Mutating a nanobody against a DUF6915 domain-containing protein

The target, a DUF6915 domain-containing protein or one domain of it: MSHPEVHAKNSVKMFGGSVEDYLPIHHWFDNSKAHMADMRHRALKHHSAGIFECEEVFGKSIINSEGKTVYTRYIGEQHVIEDLGFIPTLEDWFENMEMQKWMMNTDQRIKKVARKGNKLPKSIKDEVEKSL

The starting nanobody: QVQLVETGGGLVQAGGSLRLSCATSGFDIIYFAVGWYRQAPGKERELVASIDIYGDAKYADSVKGRFTISRDNAKNTISLEMNSLKPDDTAVYYCNILSRSFKIYDNWGQGTQVTVSS

Modelled complex:
């Protein structure tokens, strides 16, 4: 049973209806696993900003198979709390992330790439390290 | 804005084949079970084929062995291959998600007409 299915079964316990009512939302939260294998993939969507994005994607509410209105925010909060024990902000995720050299000097890098006649380096990191 | 655009219909002789395509935009089909519906004049719209998020397909008894549904999540498209067509398959064909819980379901396309002559 996938993690989204576990969350969806818990949504049924909390809000009624059926697993199919909730599975799209829970799959959306966990789809970032396709981009990162470890638990840090959750930095993409498992926060208060991600719950607001969920509302933009799925609407502010759904009508479950029992005819009940269930607010998307509550489903999103359930998912994040089940995975993390609380609802962090985006800033909470980044609190201890050091500013890296490659995050800066964007204007210089854009000008440097343009001067090289549209040839990109094999790695952007390689070019950033050379320029610093 | 959610849009579903059905293509590939036409007039075909009994025993013939058609391939329908559904281009979706405004949402990602990867999160949903999706399907093909049809509606003959004076009848209610009915689900004829569906495919879930795991790729498992289900078919109405009237089309089993003749129709094949597929999905392409990267292109956001849903397809229906129809073989051994019968006059009873004459209808307007529509694609949609299976779940009425989401407002996406309320967005029906124009459909594509399939007419099977005897």
């Amino acid at each position: 049973m996938s993690h989204p299915e576990v969350h969806a079964k818990n949504s049924v316990k909390m809000f009624g209806g059926s697993v199919e009512d909730y599975l799209p939302i829970h799959h959306w939260f966990d789809n970032s696993k396709a981009h990162m294998a470890d638990m840090r993939h959750r930095a993409l969507k498992h926060h208060s900003a991600g719950i607001f994005e969920c509302e933009e994607v799925f609407g502010k509410s759904i009508i479950n198979s029992e005819g009940k209105t269930v607010y998307t925010r509550y489903i999103g909060e359930q998912h994040v709390i089940e995975d993390l024990g609380f609802i962090p902000t985006l800033e909470d995720w980044f609190e201890n992330m050091e500013m890296q050299k490659w995050m800066m000097n964007t204007d210089q890098r854009i000008k440097k790439v343009a001067r090289k006649g549209n040839k990109l380096p094999k790695s952007i990191k390689d070019e950033v390290e050379k320029s610093l | 804005q959610v849009q579903l655009v059905e293509t590939g219909g036409g007039l075909v002789q009994a025993g013939g084949s058609l391939r329908l395509s559904c281009a979706t935009s405004g949402f990602d089909i990867i999160y949903f079970a999706v399907g093909w519906y049809r509606q003959a004049p004076g009848k209610e719209r009915e689900l004829v084929a569906s495919i879930d998020i795991y790729g498992d397909a289900k078919y109405a008894d009237s089309v089993k062995g003749r129709f094949t549904i597929s999905r392409d999540n990267a292109k956001n498209t849903i397809s229906l291959e129809m073989n051994s067509l019968k006059p009873d398959d004459t209808a307007v064909y529509y694609c949609n998600i299976l779940s009425r819980s989401f407002k996406i379901y309320d967005n029906w396309g124009q459909g594509t007409q399939v007419t099977v002559s005897s």

The site is mostly helical, taking in target Glu5, much of the stretch from Glu20 to Asn31, and Phe58, with Ile62 and Ile63 on a strand. Each chain is numbered sequentially, without an antibody scheme. All structures and effects on binding here are computed, not measured.

In the binder's CDR1 loop, Tyr31 lies against target Pro24, His27, Trp28 and Asn31, and Phe32 against Pro24 and Phe58. In CDR2, Ile53 touches target Leu23 and Tyr54 meets Glu5. In CDR3, Ser101 hydrogen-bonds to target Asp21 and Ile63, while Phe102 rests on Asp21, Pro24, Ile25, Phe58 and Ile62. Each round mutates the template, the best binder so far.

Round 1 tries S101P, and the modelled interaction gets much weaker. Binder Ser101 bonds to target Asp21 and pairs backbone to backbone with Ile63, whereas the mutant has no reliable placement. Proline lacks a backbone NH and restricts the loop's shape, either of which could spoil that pairing.

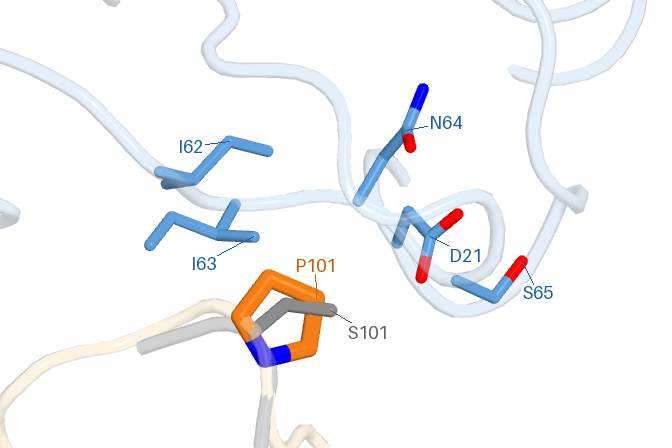
S101P near target Asp21 and Ile63, with the old side chain gray, the new one orange and target residues blue. Throughout, dashed lines are the polar contacts of just the one model drawn; the description keeps to bonds found in a majority of the models.

Round 2, S99Y+S101H, is expected to give a far weaker binder. In CDR3, Ser99 only grazes target Glu20, while Ser101 sits against the strand. Bulky rings may crowd this loop, but the new contacts are uncertain and neither mutation can be blamed alone.

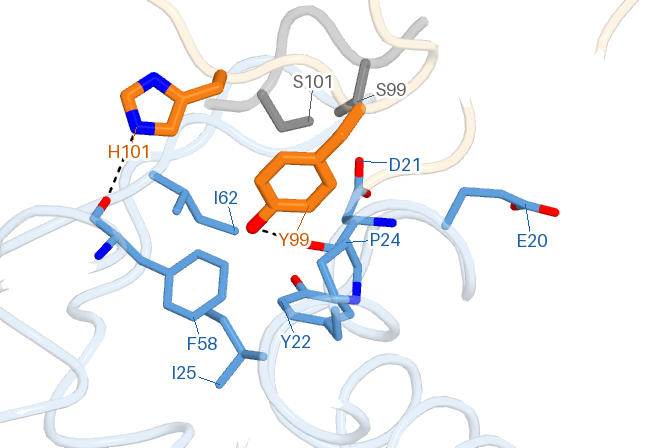
S99Y+S101H with target Glu20, Asp21 and Ile62.

With Y31F+S99T in round 3, the modelled interaction weakens. Binder position 31 keeps the ring that lay against target His27 and Trp28 but loses its hydroxyl, and position 99 gains a methyl near Glu20. No dependable arrangement emerges to show which matters, and the starting design remains the template.

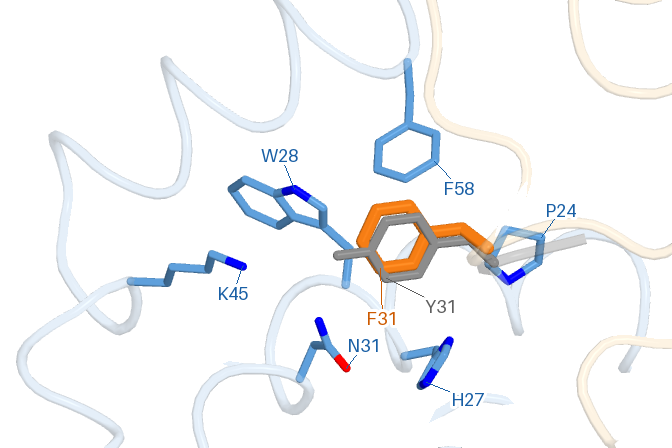
Y31F with target Pro24, His27, Trp28 and Asn31.

Round 4 brings Y54K+F102Y, and the modelled interaction gets stronger. Binder Lys54 forms a salt bridge with target Glu5, replacing tyrosine's hydrogen bond and packing. Binder Tyr102 keeps the ring contacts with target Pro24, Ile25, Phe58 and Ile62, and now hydrogen-bonds to the backbone of Asp21. Binder Ile53 loses its contact with Leu23. Complementary charge or the added hydroxyl could account for the gain, and both mutations enter the template.

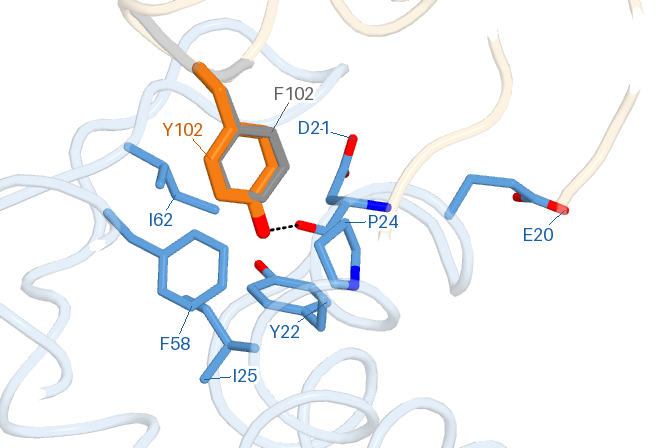
F102Y with target Asp21, Pro24, Ile25, Phe58 and Ile62.

In round 5, Y102L makes for a much weaker predicted binder. Leucine is hydrophobic, but it offers neither tyrosine's broad face to the patch around target Phe58 nor its hydrogen bond to Asp21. The complex becomes uncertain, suggesting that hydrophobicity alone is insufficient here.

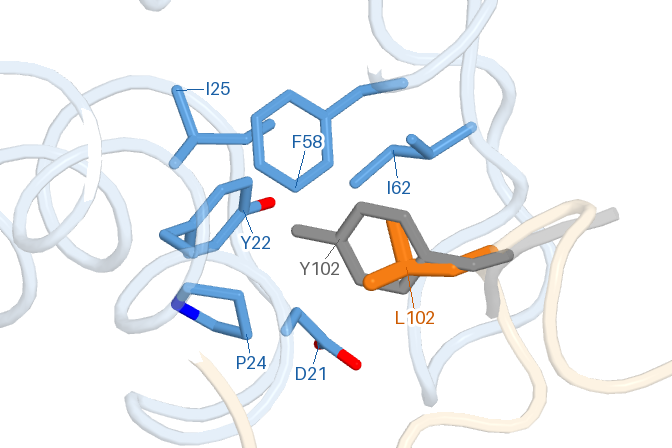
Y102L with target Pro24, Ile25, Phe58 and Ile62.

Round 6 combines Y31F+Y102H, and the modelled interaction weakens sharply. In this template, binder Tyr31 also hydrogen-bonds to target Asn31, which a phenylalanine side chain cannot do. Histidine at 102 is smaller and more polar than tyrosine, probably a poor match for target Ile25 and Phe58. The mutant's own contacts are unresolved.

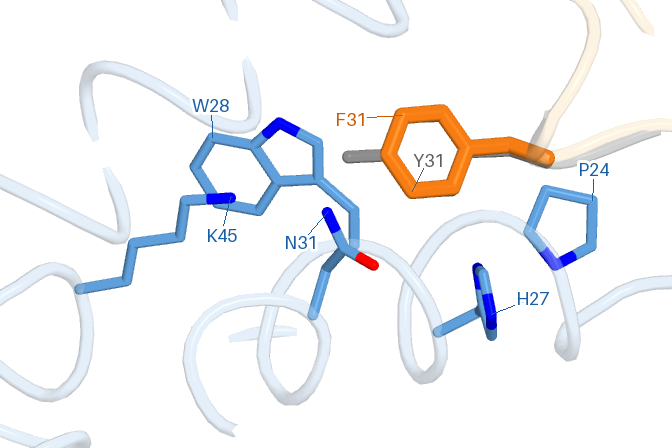
Y31F laid onto the earlier design's pose, near target His27, Trp28 and Asn31.

S101T+Y102E, in round 7, is expected to bind far more weakly. Threonine adds a branch beside the backbone pairing with target Ile63. Glutamate replaces the ring with a negative charge, facing a nonpolar patch and acidic Asp21. Either might explain why the nanobody finds no convincing position.

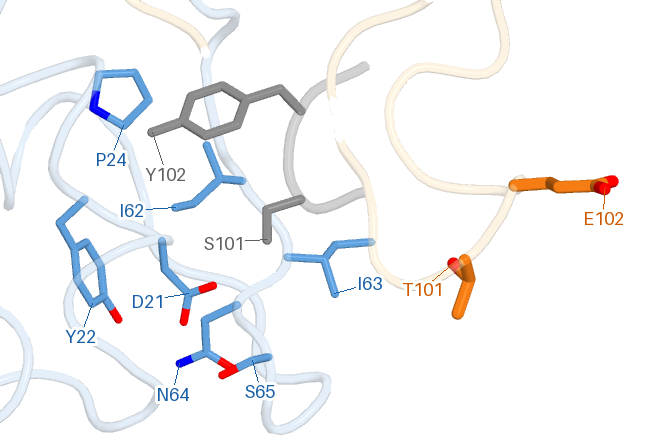
S101T+Y102E laid onto the earlier design's pose, near target Asp21, Pro24 and Ile63.

Round 8 tests I104L, which leaves the modelled interaction about the same. Neither isoleucine nor leucine at this CDR3 position makes lasting contact with the target, so a neutral result is reasonable. The template keeps Ile104.

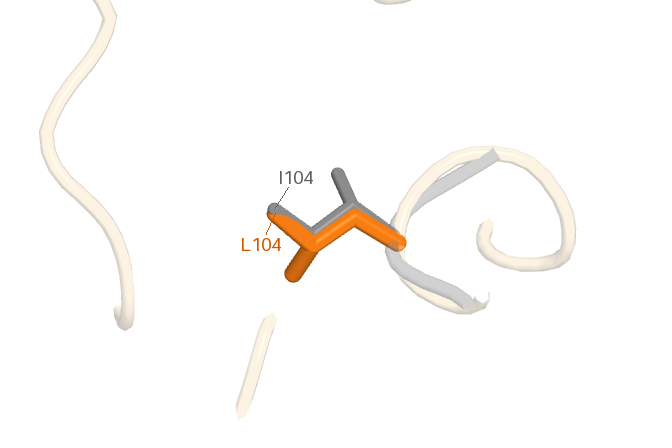
I104L, with no target residue close enough to be drawn.

Round 9 introduces Y31M+K54N, and predicted binding is much weaker. Flexible methionine replaces the binder ring that packed on target Trp28 and bonded to Asn31, while neutral asparagine cannot keep the salt bridge to Glu5. Two contact points change together, and there is no trustworthy structure to separate their effects.

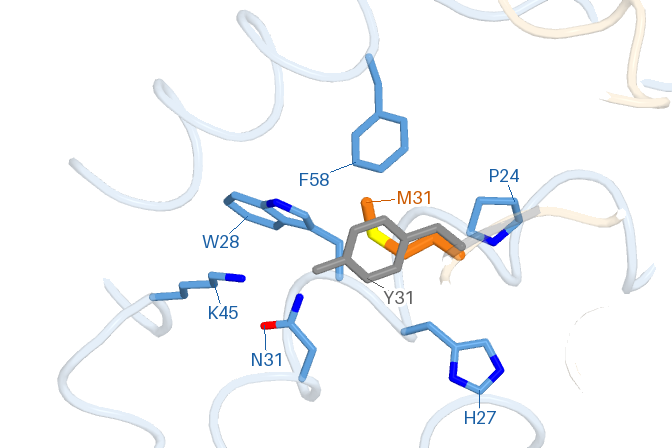
Y31M with target Pro24, His27, Trp28 and Asn31.

Under Y102Q in round 10, the modelled interaction gets far weaker. Glutamine could in principle replace tyrosine's hydrogen bond to target Asp21, yet no clear binding mode appears. The likely loss is the ring's packing on Pro24, Ile25, Phe58 and Ile62.

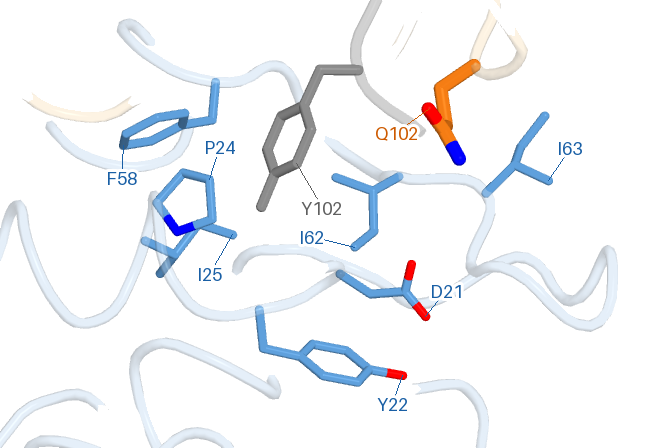
Y102Q laid onto the earlier design's pose, near target Asp21, Ile25 and Phe58.

Round 11 pairs F32Y+Y102L, giving what is expected to be a much weaker binder. Binder Phe32 and Tyr102 both touch target Pro24 and Phe58, and their replacements cannot be placed reliably. Since Y102L is very damaging alone, this says little about tyrosine at 32.

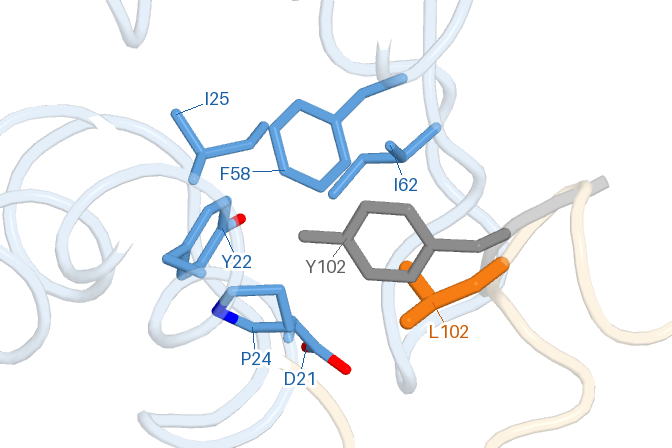
Y102L laid onto the earlier design's pose, near target Pro24, Ile25 and Phe58.

In round 12, F32T+S101R greatly weakens the modelled interaction. Threonine probably covers less of target Pro24 and Phe58 than phenylalanine does. Arginine might pair with target Asp21, but may be too large for serine's place by the strand. With the geometry unsettled, both remain inferences.

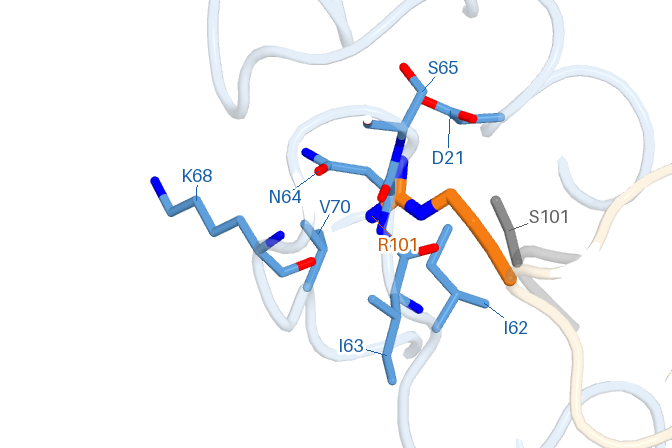
S101R laid onto the earlier design's pose, near target Asp21, Ile63 and Lys68.

Round 13 tries S101A, and the result is expected to be a stronger binder. Binder Ala101 gives up serine's side-chain hydrogen bonds, keeps the backbone pairing with target Ile63 and packs against Ile62. A hydroxyl must shed water to bond at an interface, so serine's bonds may have brought little net benefit. Small size seems to matter more, and Ala101 joins the template.

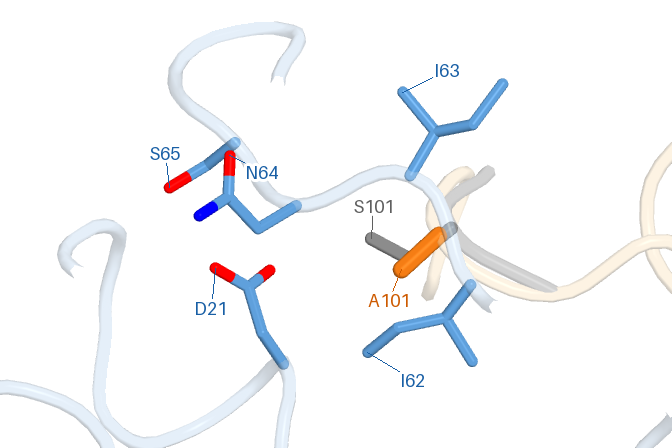
S101A with target Asp21, Ile62 and Ile63.

With Y31H+I104L in round 14, the modelled interaction strengthens. Binder His31 retains the packing on target Pro24, His27, Trp28 and Asn31, but hydrogen-bonds to His27 instead of Asn31. Binder Ile53 regains target Leu23, while Leu104 makes no persistent contact. Because I104L alone is neutral on an earlier template, His31 is the likelier cause. Both mutations are carried forward.

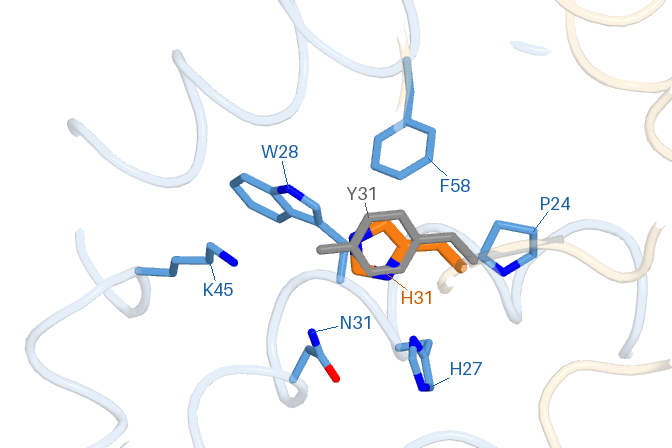
Y31H with target Pro24, His27, Trp28 and Asn31.

Round 15 tests Y102G, and the predicted interaction becomes far weaker. Glycine removes the side chain that covered the target's nonpolar patch and bonded to Asp21, and it may also loosen CDR3. No credible complex results, so the template stands.

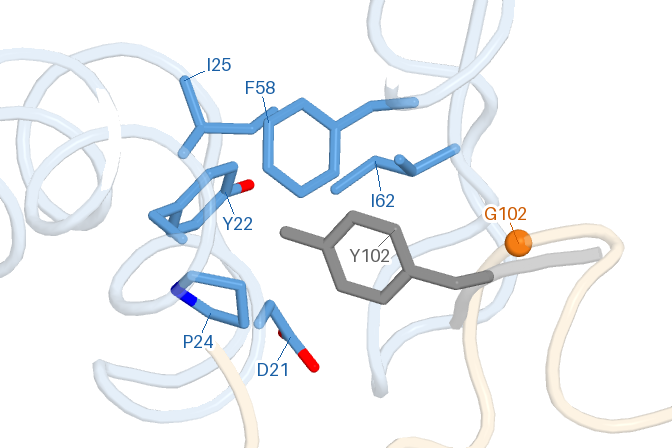
Y102G laid onto the earlier design's pose, near target Asp21, Pro24, Ile25 and Phe58.

The best design overall comes from round 14 and carries Y31H+Y54K+S101A+F102Y+I104L. It is expected to be a much stronger binder than the start, although its predicted interface is only moderately confident.

Its sequence: QVQLVETGGGLVQAGGSLRLSCATSGFDIIHFAVGWYRQAPGKERELVASIDIKGDAKYADSVKGRFTISRDNAKNTISLEMNSLKPDDTAVYYCNILSRAYKLYDNWGQGTQVTVSS

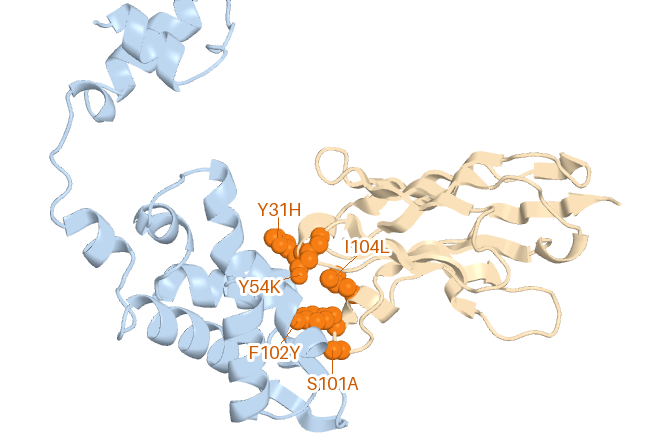
The whole final complex, with the target pale blue, the binder pale orange and side chains that differ from the start as orange spheres.

Against this target, the predictions favor an aromatic ring at binder position 102, covering target Pro24, Ile25, Phe58 and Ile62, with tyrosine also reaching the backbone of Asp21. Leucine, glutamine and glycine are each strongly disfavored there, as are the pairs containing histidine or glutamate. At binder position 101, they favor a small residue, alanine over serine, that preserves backbone pairing with target Ile63. Proline is one to avoid, and probably larger side chains too, though those appear only in paired mutations.

Around this core, the predictions favor a ring able to hydrogen-bond at binder position 31, apparently histidine ahead of tyrosine, against target His27 and Trp28. The preferred design also keeps binder Phe32 on target Pro24 and Phe58, Ile53 on Leu23 and His27, and a positive Lys54 opposite Glu5, although their separate contributions are untested.